User: A proline on a loop of the target sits amid the aromatic side chains of my 73-residue minibinder. The target is the CopZ zinc binding domain-containing protein from Selenihalanaerobacter shriftii.

Target sequence: MSDCGCDCGCNDVQSKEQESNLLECPTCGEEGKGVPFDVIKTFINKDLRRDITNGEFYICLNSKCKTAYYNKNGDYLFSINGIQKPIWFKEGSKPKIACYCNDITYEQVKKAVNQYDLRSWKEIVLHYNEKIICKCSKLNPTGECCSDNFNKVIDRF

Starting binder: HRELEAIQRELRELRRLIQRGPPQQYIYARLYRAFKRLKALRRAAAAAGESAPEVEEVWREYRELMAYYVSLQ

How do they meet?

Expert: The structures and binding effects discussed here, however plausible, are computed rather than measured. That proline is the target's Pro26. The binder's second helix lays Tyr28, Tyr32 and Phe35 against it, while Lys39 forms a salt bridge with target Glu24. On the binder's third helix, Tyr62 and Arg63 hydrogen-bond to the target's backbone, and Met66 and Val70 rest on target Thr27.

User: Would Y28F be worth keeping for binding purposes?

Expert: Not especially; predicted binding barely changes. Like tyrosine, phenylalanine lies against the target's Pro26 and the stretch from Gly74 to Leu77, so the hydroxyl appears dispensable. The starting binder remains the best design so far.

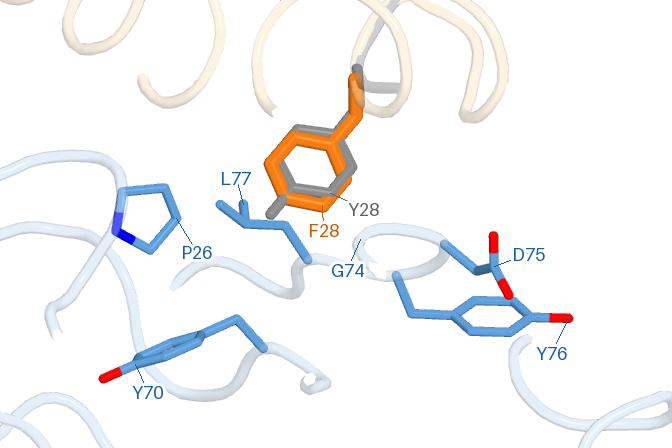
Y28F beside target Pro26 and Gly74 to Leu77, with the old side chain gray, the new one orange and target residues blue. The close-ups each come from a single predicted structure, whose polar contacts are dashed; only those that persist from model to model count as bonds in the text.

User: Tell me whether Y28F with F35Y and K39V gains or loses affinity.

Expert: It loses predicted affinity. Binder Phe28 keeps its contacts. Tyr35 still touches target Pro26, but trades phenylalanine's packing on Glu24 and Cys25 for a hydrogen bond to Glu24. Valine, short and uncharged, gives up Lys39's salt bridge. Since Y28F alone is neutral, the cost probably lies with the other two mutations, singly or together.

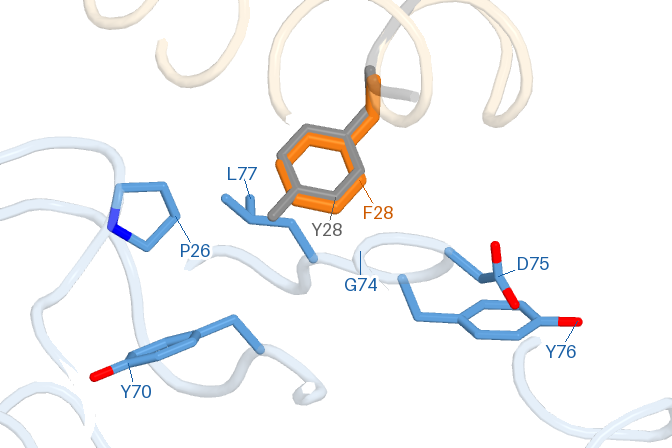
The Y28F mutation of this variant, near target Pro26, Tyr76 and Leu77.

User: Is my colleague right that Q19E binds more poorly than the best design so far?

Expert: No, computed binding is comparable. This position on the binder's first helix has no stable contact with the target as either glutamine or glutamate, so the added charge has no evident partner there.

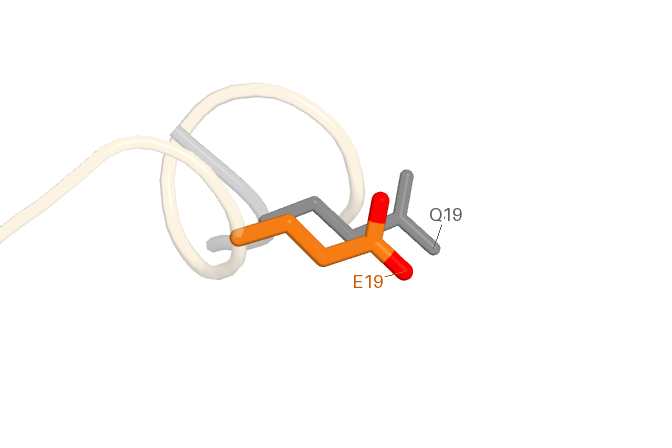
Q19E, with no target residue close enough to draw.

User: Which direction does affinity move with M66F?

Expert: Sharply downward, in the prediction. Binder Met66 rests on target Thr27, whereas the phenylalanine variant has no reliably modelled arrangement on the target. A plausible inference is that a broad, rigid ring cannot fit where flexible methionine does.

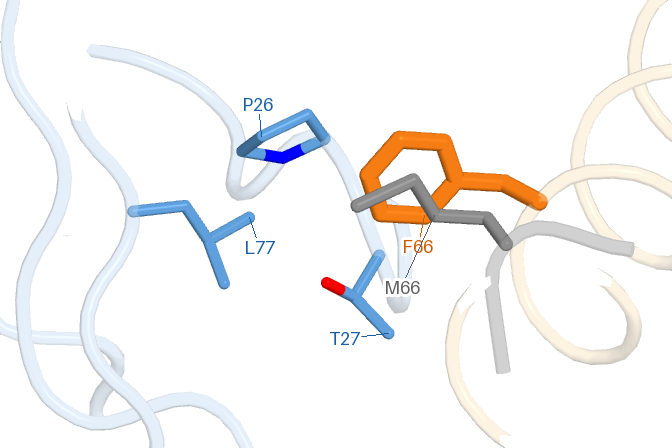
M66F with target Pro26, Thr27 and Leu77.

User: What happens to binding with Y28L, Y69F and L72A?

Expert: It is predicted to stay put. Binder Leu28 keeps hold of target Tyr76 and Leu77 but no longer reaches Pro26, Gly74 or Asp75, while binder Met66 picks up Pro26. Binder positions 69 and 72 make no lasting contact before or after. In this combination, at least, a smaller hydrophobic residue can replace the ring at 28.

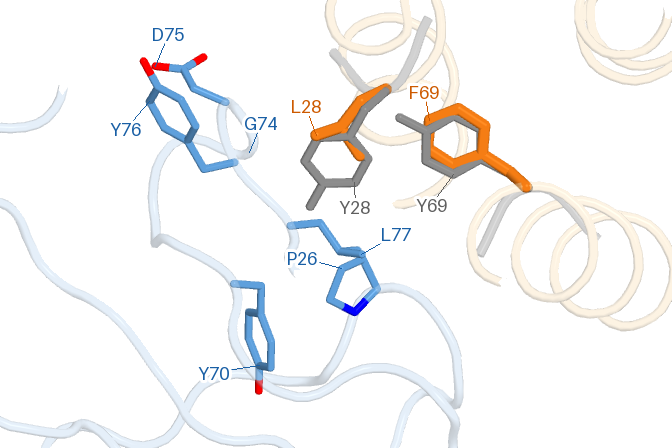
Y28L and Y69F, with target Pro26, Tyr76 and Leu77 among the residues drawn.

User: If Y62R were adopted, would binding benefit?

Expert: Not especially; modelled binding hardly shifts. Binder Tyr62 both leans on target Pro26 and hydrogen-bonds to its backbone. Arginine loses the packing but bonds to the backbones of Pro26 and Thr27. Nearby, binder Arg63 and Met66 gain packing on target Cys28 and Pro26 respectively, and binder Val70 exchanges Thr27 for Ser79. Either hydrogen-bond donor seems to suit position 62.

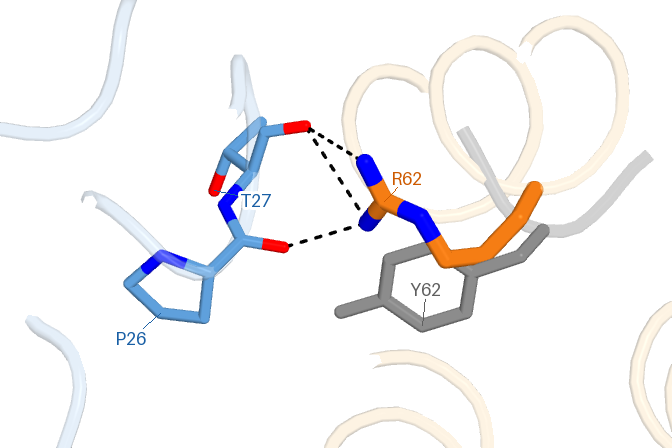
Y62R next to target Pro26 and Thr27.

User: Does the variant with A29I, F35N and R63D gain or lose affinity?

Expert: It loses a great deal of predicted affinity. Originally, binder Ala29 grazes target Gly74, Phe35 covers Glu24 through Pro26, and Arg63 bonds to the backbone of Cys28. The variant has no dependable placement, so its contacts are unknown. Isoleucine might crowd the glycine, asparagine offers little hydrophobic surface, and aspartate cannot donate arginine's hydrogen bond, but none can be singled out.

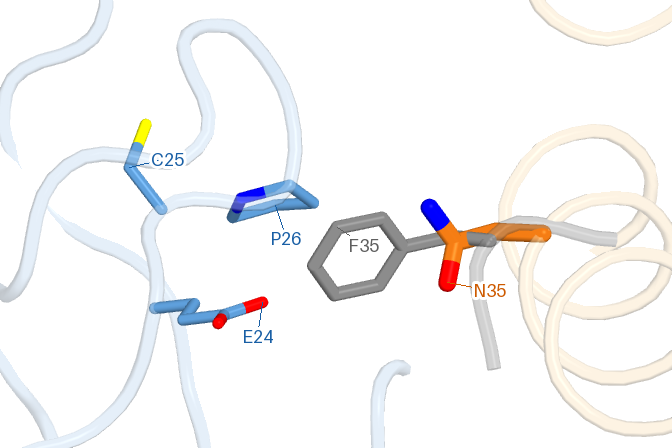
F35N with target Glu24, Cys25 and Pro26.

User: My colleague thinks R2P, M66I and A67E together weaken binding. Is that true?

Expert: No, this variant is predicted to bind more strongly, and it becomes the best design so far. Binder Ile66 sits on target Thr27 as methionine did, Glu67 only brushes it as alanine did, and position 2 stays out of contact. Binder Arg63 gains a hydrogen bond to the Thr27 backbone, while binder Tyr32 loses one to the backbone of target Lys72. These small shifts do not clearly explain the gain, so all three mutations carry forward without individual credit.

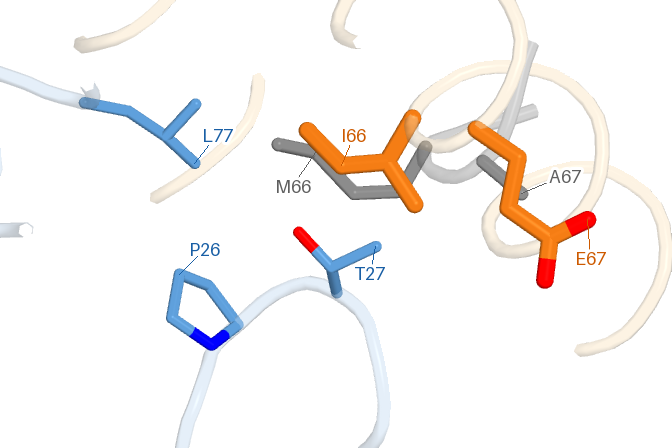
M66I and A67E near target Pro26, Thr27 and Leu77.

User: From that new design, which way does affinity go with Y32N, F35Y and Y62A?

Expert: Far downward, as modelled. All three positions engage target Pro26 beforehand. Binder Asn32 now only skims Pro26 and Gly74, Tyr35 makes just glancing contact with Glu24 and Pro26, and Ala62 cannot supply the hydrogen bond to the proline's backbone. New bonds from binder Gln73 to the backbones of target Leu77 and Ser79 do not compensate. Loosening the whole cluster around the proline is the likely cause.

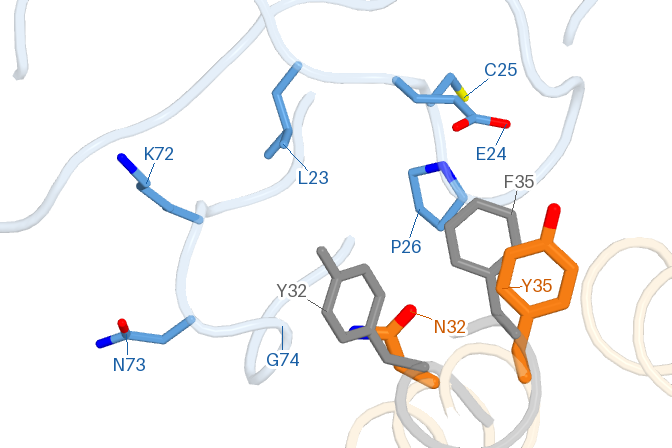
Y32N and F35Y with target Glu24, Pro26, Gly74 and their neighbors.

User: What happens to binding with F35L, K39Y and V70Y?

Expert: It is expected to fall steeply. The mutations replace the binder's ring on target Pro26, the lysine paired with Glu24, and a compact valine nestled against Lys66, Leu77 and Ser79. No trustworthy complex emerges. Lost packing, lost charge pairing or an oversized tyrosine at binder position 70 could each contribute.

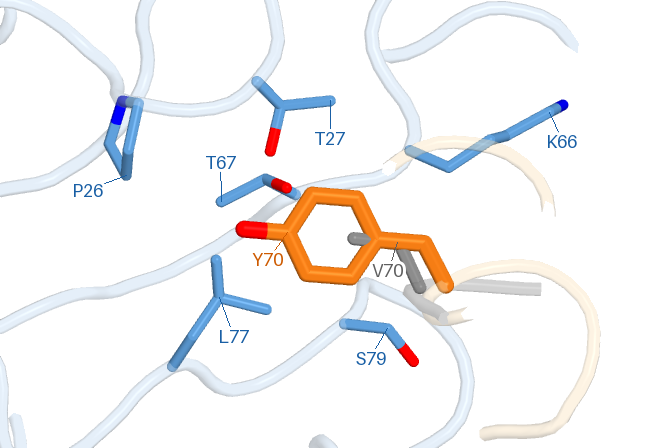
V70Y laid onto the earlier design's pose, near target Thr27, Lys66, Leu77 and Ser79.

User: Would I66Q be worth keeping?

Expert: Not especially; predicted binding is much the same. Binder Ile66 touches target Thr27, while glutamine touches both Pro26 and Thr27 and hydrogen-bonds to the threonine. The new bond may only repay the cost of taking a polar group out of water. With methionine, isoleucine and glutamine accommodated but phenylalanine not, shape seems to matter more here than polarity. Ile66 stays.

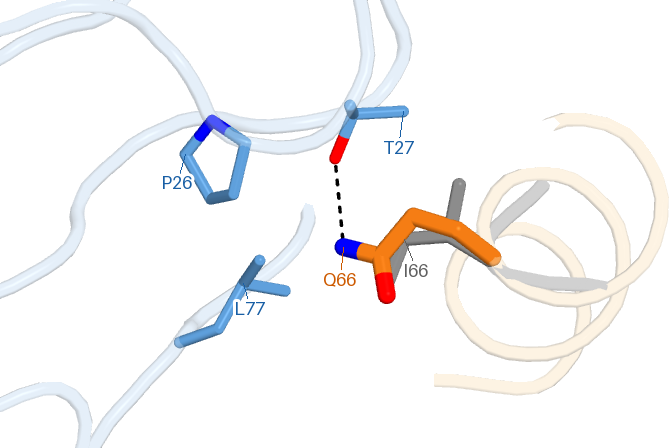
I66Q beside target Pro26, Thr27 and Leu77.

User: Tell me whether S71G gains or loses affinity.

Expert: Neither; computed affinity is essentially unchanged. Ser71, on the binder's third helix, has no persistent target contact, and glycine comes only faintly within reach of target Asn81. There seems to be little at this edge for the serine to contribute.

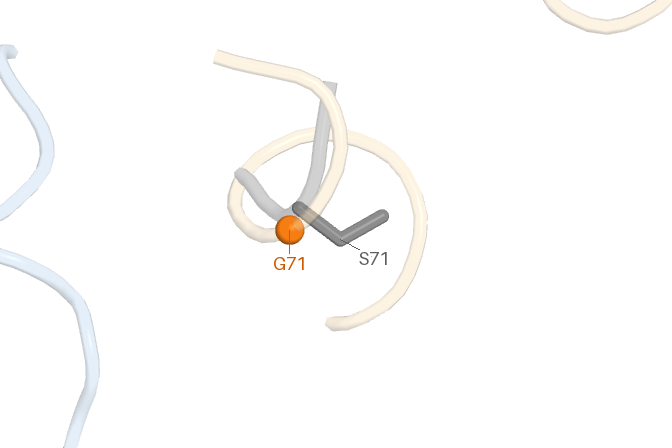
S71G, with no target residue near enough to show.

User: Does L41T bind more poorly than the best design so far, as my colleague thinks?

Expert: No, it is predicted to bind more strongly, and it becomes the best design so far. Position 41 is on the binder's second helix, but neither leucine nor threonine holds a contact with the target, so contacts do not explain the result. An indirect effect on how the helices sit is possible, though speculative.

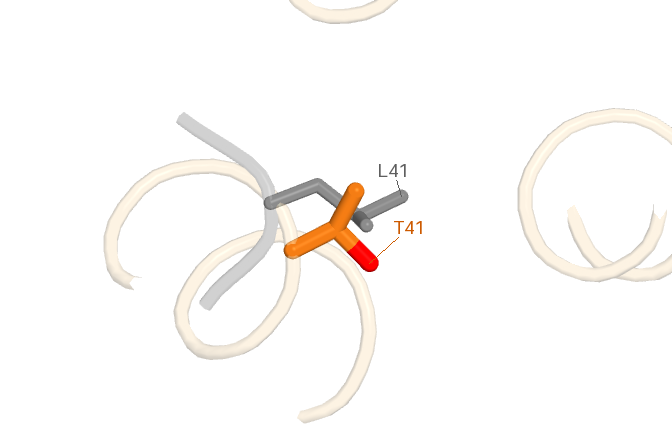
L41T, with no target residue within drawing range.

User: With Thr41 in place, which direction does affinity move with H1N, I7V and S71A?

Expert: Nowhere; the prediction stays about level. Binder position 1, at the chain's start, and position 7, in the first helix, are out of contact before and after. Ala71 just grazes target Asn81, as serine does in this design. The interface appears largely untouched.

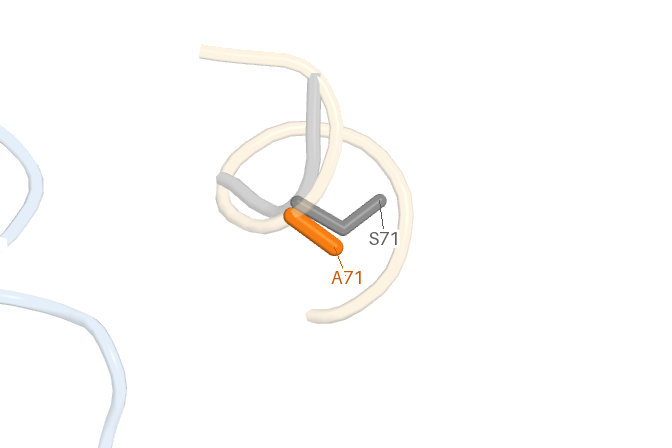
S71A, with no target residue close enough to appear.

User: What happens to binding with Y32M, F35H and V70I?

Expert: It likely drops a long way, according to the prediction. Beforehand, binder Tyr32 covers target Pro26 and Gly74, Phe35 covers Glu24 and Pro26, and Val70 meets Lys66 and Leu77. Afterward the binder cannot be placed with confidence. Methionine lacks a flat ring, histidine is smaller and more polar than phenylalanine, and isoleucine adds bulk, but their separate effects are unknown.

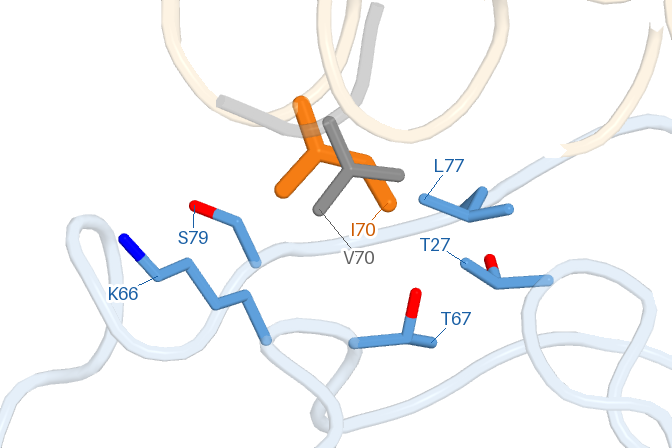
V70I with target Thr27, Lys66, Thr67, Leu77 and Ser79.

User: Would Y28W, E67Q and Y69R be worth adopting together?

Expert: No, predicted binding declines. Binder Trp28 keeps target Asp75, Tyr76 and Leu77 but loses Pro26 and Gly74. Gln67 brushes Thr27 as glutamate did, Arg69 gives up tyrosine's light touch on Leu77, and binder Val70 also leaves Leu77. New contacts from binder Gln25, Ala29 and Tyr32, to target Tyr76, Gly74 and Asn73 respectively, do not offset this. The larger ring may shift the binder, but its departure from Pro26 is an incomplete explanation, since the Leu28 variant loses that contact without penalty.

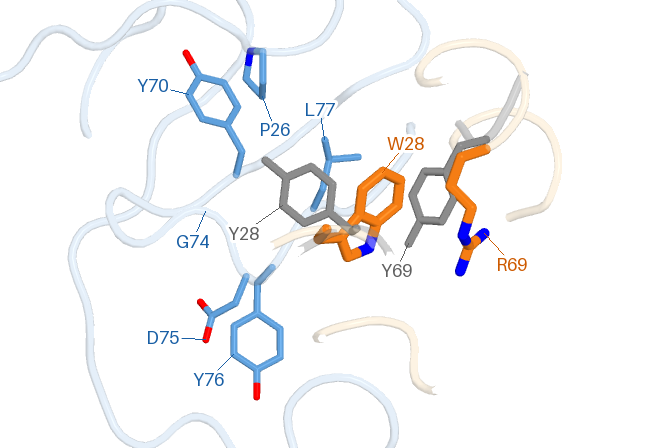
Y28W and Y69R near target Pro26 and Gly74 to Leu77.

User: Which design is best overall?

Expert: The one carrying R2P, L41T, M66I and A67E. It is predicted to bind better than the starting design, with a confidently modelled interface.

Final binder: HPELEAIQRELRELRRLIQRGPPQQYIYARLYRAFKRLKATRRAAAAAGESAPEVEEVWREYRELIEYYVSLQ

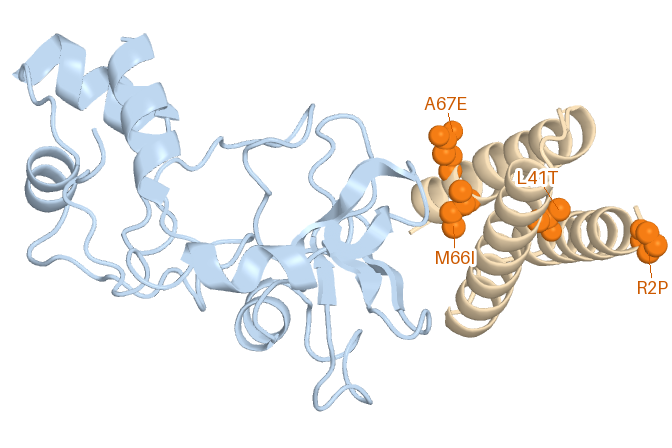
The whole final complex, with the target pale blue, the binder pale orange and side chains that differ from the start as orange spheres.

User: So what does this target want from a binder?

Expert: The predictions favor a hydrophobic cluster around target Pro26, supplied by binder Tyr28, Tyr32 and Phe35. Position 28, which also covers target Tyr76 and Leu77, accepts phenylalanine and, in one combination, leucine. Every variant replacing Tyr32 or Phe35 fares worse, although neither is changed alone.

Around that cluster, they favor binder Lys39 opposite target Glu24, a donor such as tyrosine or arginine at binder position 62 for the Pro26 backbone, and a medium-sized, nonaromatic side chain at 66 against target Thr27. In the final design, binder Gln25 bonds to the backbone of target Leu77, and binder Val70 fits against target Lys66 and Leu77.

The clearest thing to avoid is phenylalanine at binder position 66. With less certainty, because those mutations come in groups, the predictions also disfavor enlarging binder positions 28 or 70, giving up the salt bridge, and stripping the rings from around the proline.